The target is a transcriptional regulator from Alistipes, possibly a single domain of it: MKHETSPEKRLAEWERLAEIIRRSGLSINAFALRIGLPRGENLYRIRRGANGISRDLAERIHARYPQYSIRWLLSGDEQE

The starting binder is a nanobody, numbered sequentially along its chain: QVQLVESGGGLVQTGDSLRLSCAASGRTISKYSMGWFRQAPGKERELVAAISSDGDFTYYADFAKGRFTISRDNAKNMLYLRMSSLKPEDTAVYYCAAPQRPGKTLSVSSDLYWGQGTQVTVSS

In silico complex, binder last:
Amino acid sequence: MKHETSPEKRLAEWERLAEIIRRSGLSINAFALRIGLPRGENLYRIRRGANGISRDLAERIHARYPQYSIRWLLSGDEQE
Amino acid sequence: QVQLVESGGGLVQTGDSLRLSCAASGRTISKYSMGWFRQAPGKERELVAAISSDGDFTYYADFAKGRFTISRDNAKNMLYLRMSSLKPEDTAVYYCAAPQRPGKTLSVSSDLYWGQGTQVTVSS
Repeated sequence: MKHETSPEKRLAEWERLAEIIRRSGLSINAFALRIGLPRGENLYRIRRGANGISRDLAERIHARYPQYSIRWLLSGDEQE
Repeated sequence: QVQLVESGGGLVQTGDSLRLSCAASGRTISKYSMGWFRQAPGKERELVAAISSDGDFTYYADFAKGRFTISRDNAKNMLYLRMSSLKPEDTAVYYCAAPQRPGKTLSVSSDLYWGQGTQVTVSS
């Protein structure tokens, strides 16, 4: 069974997350704290390509920043 | 609009190294992932390597792992591909590509900006 998340998709996920963090004006660690994570390690892993955006992470971001839909965070669809 | 111009292709022998460059103009590339693709005669265009906007995430096709290195210089608005241990099957036109919007996937099915390509020919 092949992986469903390709490196190209994980890279695109990081670029969407990077844009959100950039717009917030916060460091990666400060952004993590703002969305309810104890530290920035998960976000640094995504930056390095080790992880994609999990549903839990997308839900945390959406809860604090409702302008970013969970669908857009995970797939890039619904961009307006 | 962005313009992408590749250079550095040429005719080389098996085992040689070659460095490709891509000069971008019309926008700064610092917010965008970038990629190298290639297309051999009679084959579909395929991703060779991709790099995130800040350079910390790199991805390589299986055939490129260990032989090719993608890099970028955001201050100079440049993308690079260093190719080593070249083989005849690496013969192709190599293209620089960028997504039209941040966060779009670097794939042949996406709406990408493309360079004109630079020919790499590897003789045995």

All structures and binding outcomes here are computed predictions, not measurements.

## Trial 1: P102I/L106N

In the binder's CDR3, Pro102 makes no steady contact and Leu106 grazes the target's Glu8. How would you characterise the impact of P102I/L106N on the bound state?

Result: It is predicted to be destabilised. Ile102 rests against the target's Glu15 and Glu19, while Asn106 has no steady partner. A greasy side chain may suit those acids poorly, though either mutation could be responsible. The starting design remains the template, the best design so far.

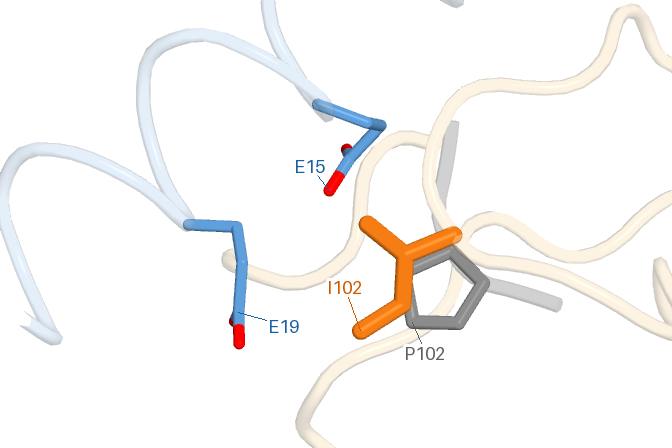
P102I beside the target's Glu15 and Glu19, with the old side chain gray, the new one orange and target residues blue. Each close-up shows one of several predicted models, with close polar atoms joined by dashes; the text follows the consensus of the predictions, so the two can differ.

## Trial 2: D56F/G103F

Asp56 in CDR2 forms a salt bridge with the target's Arg47, and Gly103 in CDR3 hydrogen-bonds through its backbone to the target's Arg16. Is binding better after D56F/G103F, or not?

Result: Better, yes, as modelled. Phe56 lies against Arg47, and Phe103 keeps the backbone bond while covering Glu15, Arg16 and Glu19. Either ring may help by burying the carbon stems of these charged side chains. Both mutations enter the template.

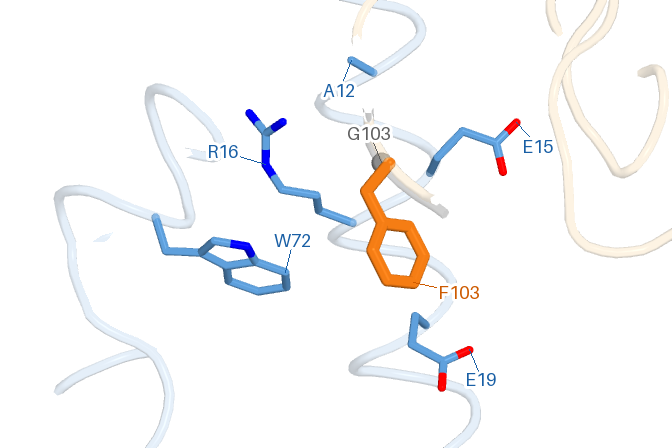
G103F with the target's Glu15, Arg16, Glu19 and Trp72.

## Trial 3: S33D/F56L

Ser33 in CDR1 sits against the target's Leu11 and Glu15, and Phe56 against its Arg47. How does S33D/F56L compare with the template?

Result: It is predicted to underperform badly, with no reliable bound arrangement. Asp33 would put a negative charge beside Glu15, a plausible cause, although the ring at 56 goes too.

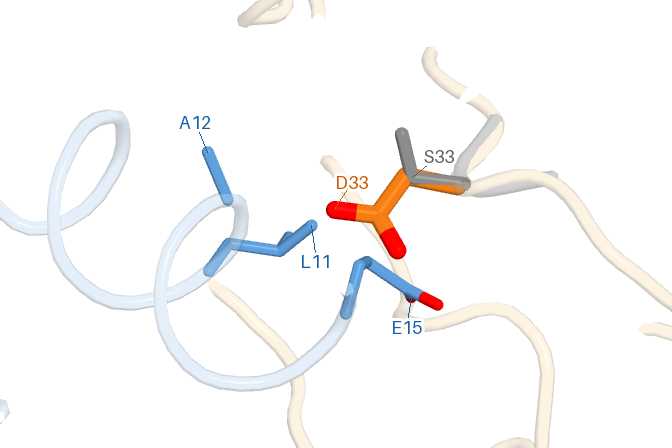
S33D laid onto the earlier pose, near the target's Leu11, Ala12 and Glu15.

## Trial 4: S52D/F103L

Ser52 in CDR2 brushes the target's Leu11, Trp14 and Glu15, while Phe103 covers its Glu15, Arg16 and Glu19. Is S52D/F103L neutral for binding?

Result: No, it is computed to be highly detrimental, and the binder's placement becomes uncertain. Repulsion between Asp52 and Glu15, loss of the flat ring, or both could explain this.

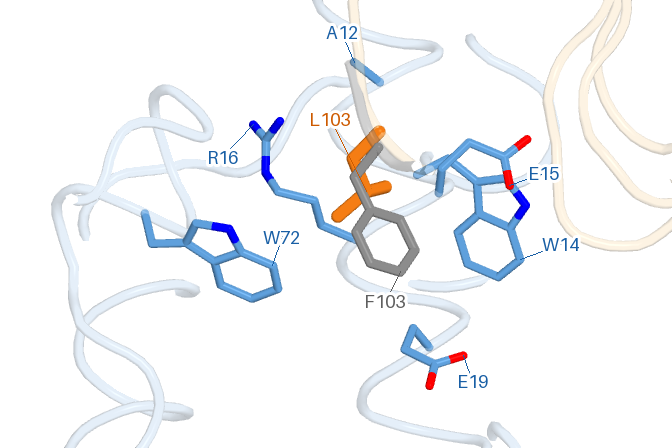
F103L laid onto the earlier pose, near the target's Glu15, Arg16, Glu19 and Trp72.

## Trial 5: D54A/F103L

Asp54 in CDR2 hydrogen-bonds to the target's Trp14 and pairs with its Arg47. Phe103 spans the target's Glu15, Arg16 and Glu19. Does D54A/F103L improve, impair or maintain binding?

Result: It is expected to impair binding severely, and no dependable complex emerges. Alanine cannot make Asp54's polar bonds. F103L recurring also casts suspicion on leucine there, without isolating it.

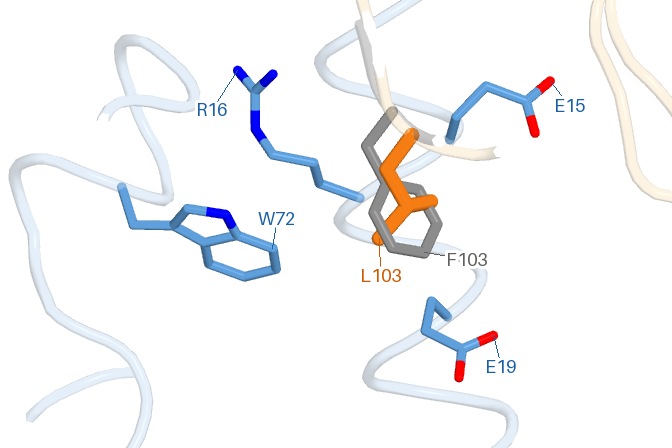
F103L with the target's Glu15, Arg16, Glu19 and Trp72.

## Trial 6: F57M

Phe57 in CDR2 nestles among the target's Pro7, Arg10, Leu11, Arg48 and Gly49. Does F57M retain, exceed or fall short of the template's binding?

Result: It falls far short in the prediction. Met57 reaches Arg10, Leu11, Trp14, Arg47 and Gly49, and the binder's Asp54 loses its salt bridge. A flexible chain probably fills this hollow less well than a rigid ring.

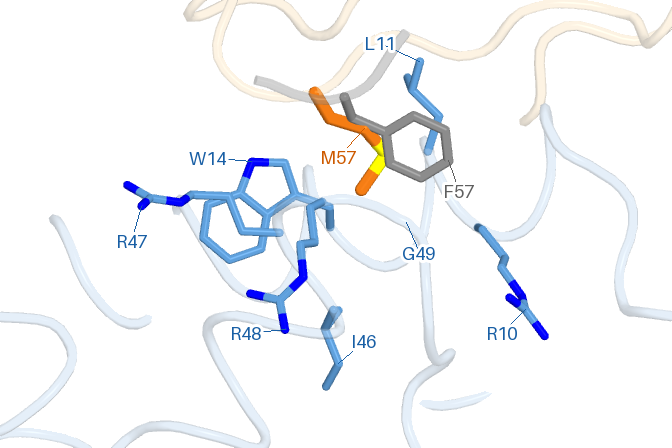
F57M among the target's Arg10, Leu11, Trp14, Arg47 and Gly49.

## Trial 7: S53R

Ser53 in CDR2 hydrogen-bonds to the target's Glu15 through both backbone and side chain. What does S53R do to the bound state?

Result: The modelled complex is destabilised. Arg53 forms salt bridges with Glu15 and Glu19, but the binder's Asp54 loses its bond to Trp14. The new charge pairs may not repay the cost of replacing a compact, well-placed hydroxyl.

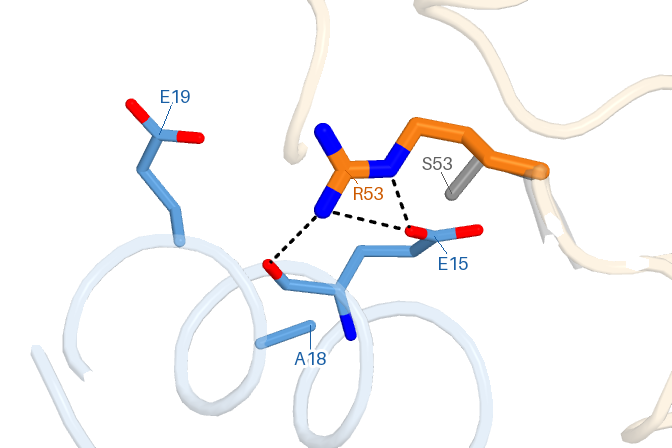
S53R with the target's Glu15, Ala18 and Glu19.

## Trial 8: F56G

Phe56 leans on the target's Arg47. Is binding better after F56G?

Result: No, it is predicted to be worse. Gly56 only skims Arg47 and Arg48, and the Asp54 bond to Trp14 disappears. This lone mutation suggests that the ring contributes useful packing, though glycine may also loosen the loop.

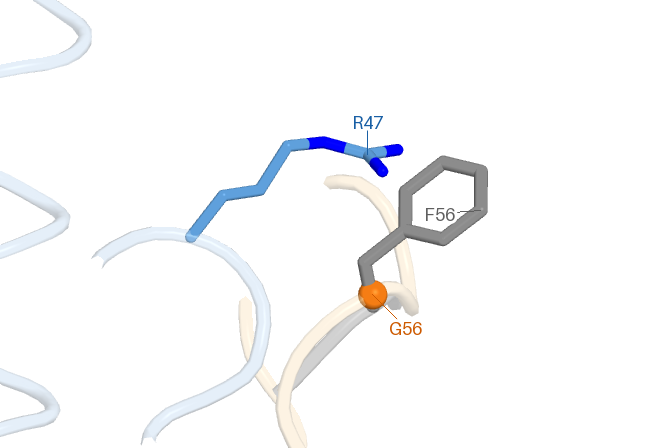
F56G beside the target's Arg47.

## Trial 9: L106I

Leu106 in CDR3 makes glancing contact with the target's Glu8. How does L106I measure up to the template?

Result: It probably matches the template's predicted binding. Ile106 is just as peripheral, so the similar side chain seems to matter little. The binder's Tyr59 gains contact with Glu8 and Leu11, while Asp54 lets go of Trp14. The template keeps leucine.

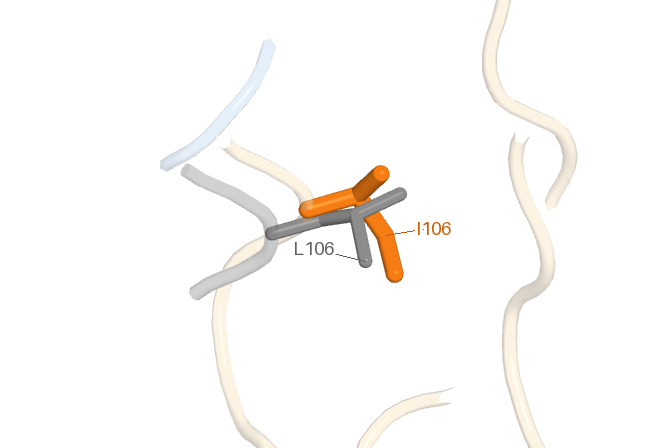
L106I, with no target residue close enough to draw.

## Trial 10: F56I/F57I

Phe56 covers the target's Arg47, and Phe57 fills the hollow by its Arg10, Leu11 and Gly49. Is F56I/F57I a neutral change?

Result: No, it is modelled as very detrimental, leaving no trustworthy pose. Branched isoleucines apparently cannot stand in for both flat rings, despite being hydrophobic.

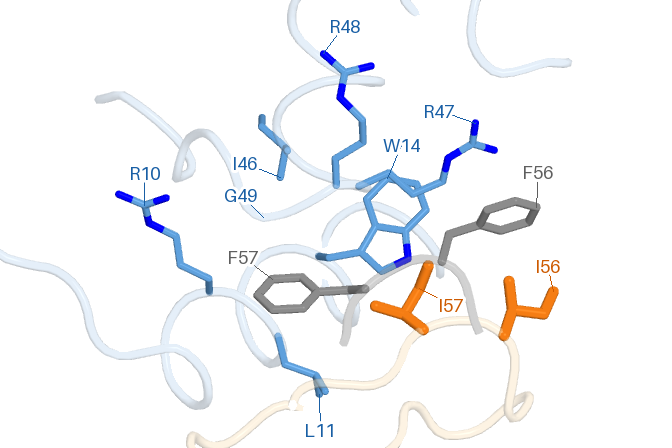
F56I/F57I near the target's Arg10, Leu11, Trp14 and Arg47.

## Trial 11: T58I

Thr58 in CDR2 has no steady contact with the target. Would T58I improve, impair or maintain binding?

Result: It likely improves binding, by the prediction. Ile58 makes no steady contact either, so the effect is presumably indirect, perhaps through loop shape. Neighbouring Phe57 gains the target's Trp14 and leaves Arg48, the binder's Lys104 bonds to the backbone of Gly76, and Asp54 loses its salt bridge. T58I joins the template.

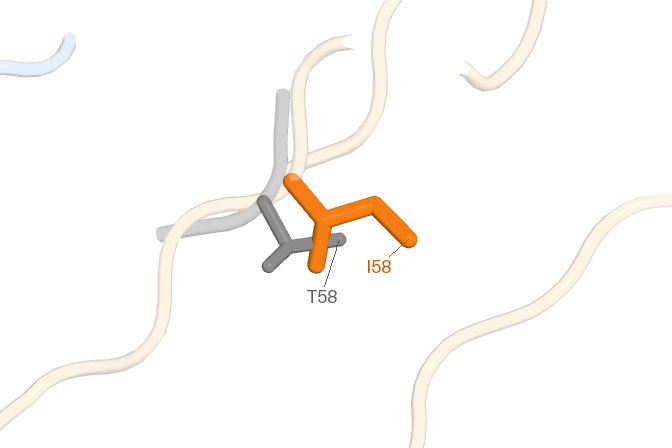
T58I, with no target residue near enough to show.

## Trial 12: I51H/F57G

In CDR2, Ile51 grazes the target's Leu11, and Phe57 contacts its Arg10, Leu11, Trp14, Arg47 and Gly49. Does I51H/F57G retain, exceed or fall short of the template's binding?

Result: It is computed to fall far short. His51 has no steady partner, and Gly57 scarcely reaches Arg47. The binder shifts, pulling Phe103 off Glu15 and Arg16. Emptying the hollow is a likely cause, though His51 may contribute.

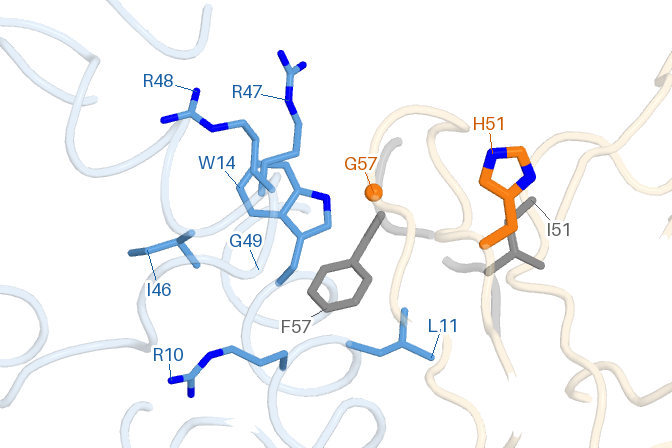
I51H/F57G with the target's Arg10, Leu11, Trp14 and Arg47.

## Trial 13: Y32I/K104R

Tyr32 in CDR1 brushes the target's Glu15, and Lys104 in CDR3 bonds to the backbone of its Gly76. How does Y32I/K104R affect the bound state?

Result: It is essentially unaltered in the model. Ile32 still brushes Glu15, while Arg104 keeps the bond and adds a salt bridge with Asp77. Water may compete for that pairing, limiting its value. Neither mutation is kept.

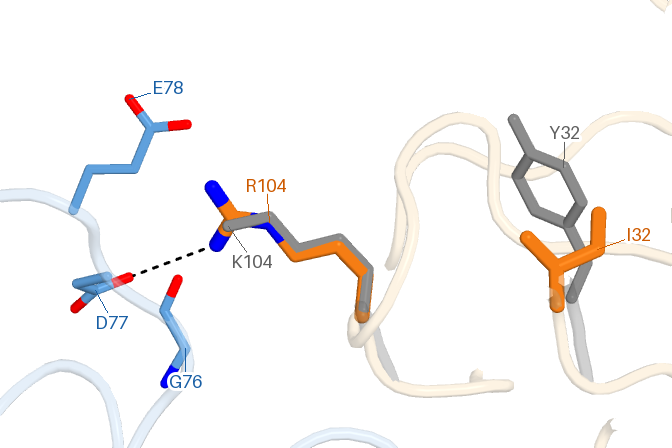
Y32I/K104R with the target's Gly76, Asp77 and Glu78.

## Trial 14: F56W/F57D

Phe56 rests on the target's Arg47, and Phe57 sits by its Arg10, Leu11 and Trp14. Is binding better after F56W/F57D, or not?

Result: It is predicted to be much worse, with no convincing complex. Despite the nearby arginines, burying aspartate against Leu11 and Trp14 is probably costly. Trp56 cannot be judged separately.

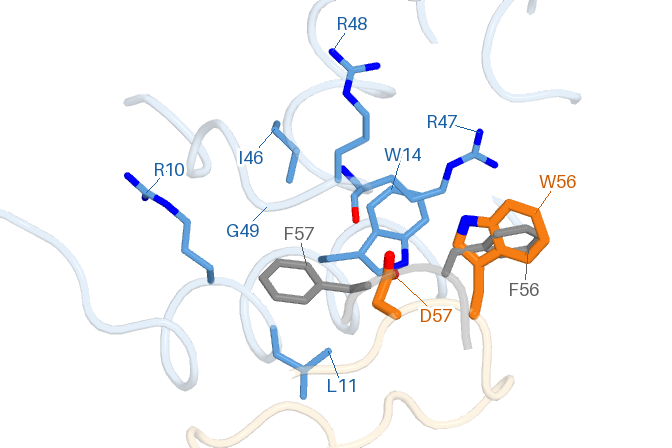
F56W/F57D near the target's Arg10, Leu11, Trp14 and Arg47.

## Trial 15: S53K/F103Y

Ser53 hydrogen-bonds to the target's Glu15, and Phe103 lies across its Glu15, Arg16, Glu19 and Trp72. How does S53K/F103Y fare against the template?

Result: It is expected to underperform by a wide margin. Lys53 pairs with Glu19 but loses serine's side-chain bond to Glu15. Tyr103 bonds to Glu19 but leaves Trp72. As with S53R, a long basic residue may fit poorly at 53, though tyrosine could share the blame.

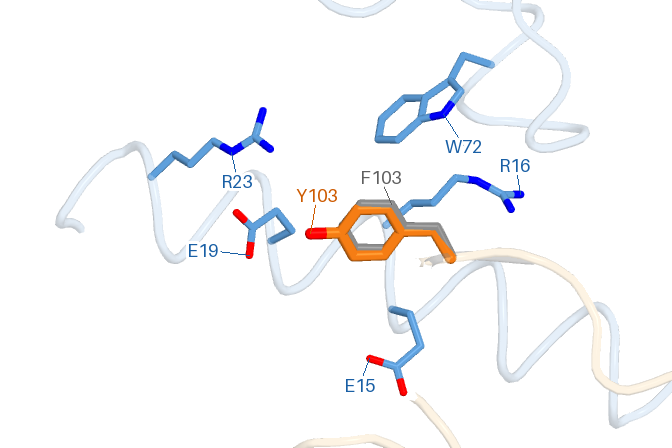
F103Y with the target's Glu15, Arg16, Glu19 and Trp72.

## Trial 16: S33A/F56G

Ser33 touches the target's Leu11 and Glu15, and Phe56 its Arg47. Is S33A/F56G neutral for binding?

Result: No, it is predicted to be detrimental. Ala33 keeps serine's contacts, but Gly56 hardly meets Arg47, and Phe103 loses its backbone bond to Arg16. F56G was unfavourable alone, so it may account for the decline.

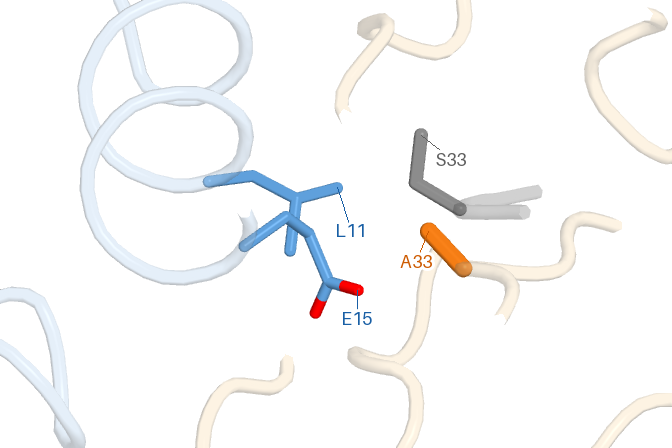
S33A beside the target's Leu11 and Glu15.

## Trial 17: Y32L/P102R

Tyr32 lightly touches the target's Glu15, and Pro102 has no steady partner. Does Y32L/P102R improve, impair or maintain binding?

Result: It likely improves binding, as computed. Arg102 forms a salt bridge with the target's Glu19, Leu32 stays marginal, and the binder's Ser33 gains a backbone bond to Glu15. Arginine plausibly complements this acidic patch without displacing an existing contact, though its share is not isolated. Both mutations enter the template.

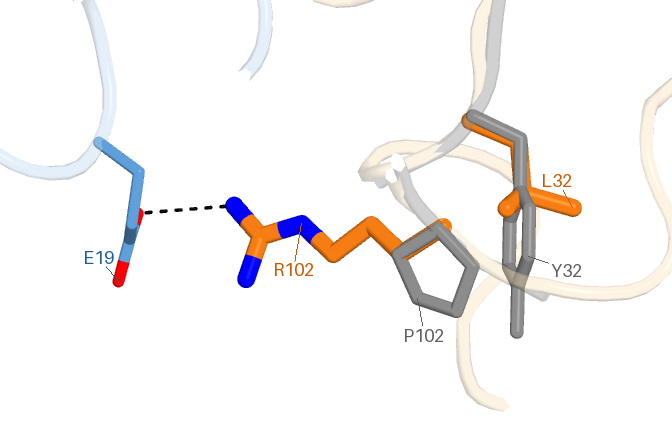
Y32L/P102R with the target's Glu19.

## Trial 18: I29V/V108P

Neither Ile29 in CDR1 nor Val108 in CDR3 steadily contacts the target. Does I29V/V108P retain, exceed or fall short of the template's binding?

Result: It roughly retains the predicted binding. Both new residues stay clear of the target, which probably explains the indifference. The template is unchanged.

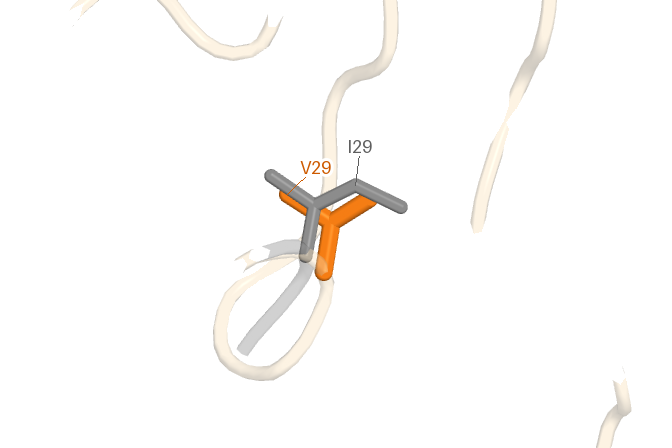
I29V, with no target residue within drawing range.

## What the target wants

The best design carries Y32L/D56F/T58I/P102R/G103F and is predicted to bind far better than the start: QVQLVESGGGLVQTGDSLRLSCAASGRTISKLSMGWFRQAPGKERELVAAISSDGFFIYYADFAKGRFTISRDNAKNMLYLRMSSLKPEDTAVYYCAAPQRRFKTLSVSSDLYWGQGTQVTVSS

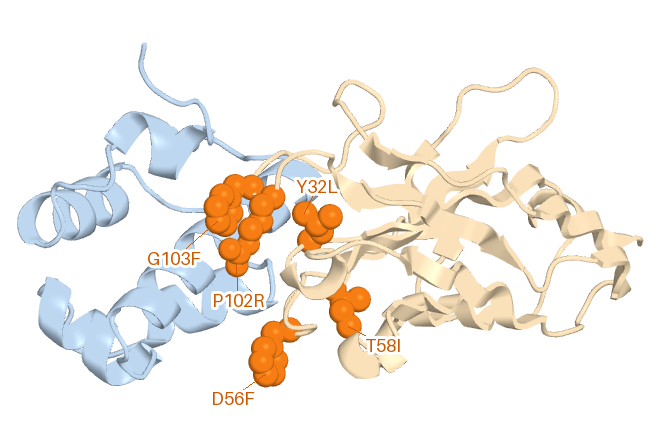
The final complex, with the target pale blue, the binder pale orange and mutated side chains as orange spheres.

The predictions favour phenylalanine at three binder positions: 57 in the hollow lined by the target's Arg10, Leu11 and Trp14, 56 against its Arg47, and 103 across its Glu15, Arg16, Glu19 and Trp72. The evidence is direct for 56 and 57, but comes only from paired mutations for 103.

Around those rings, they favour small Ser33 and Ser53 at the target's Glu15, Asp54 bonding to its Trp14, and Arg102 pairing with its Glu19. Ile58 appears to help indirectly, and position 104 accepts lysine or arginine beside the target's Gly76.

They disfavour replacing the rings with aliphatic residues or glycine, long basic side chains at 53, and probably acids at 33, 52 or 57. An added salt bridge does not reliably raise predicted affinity, especially when it displaces a snug contact.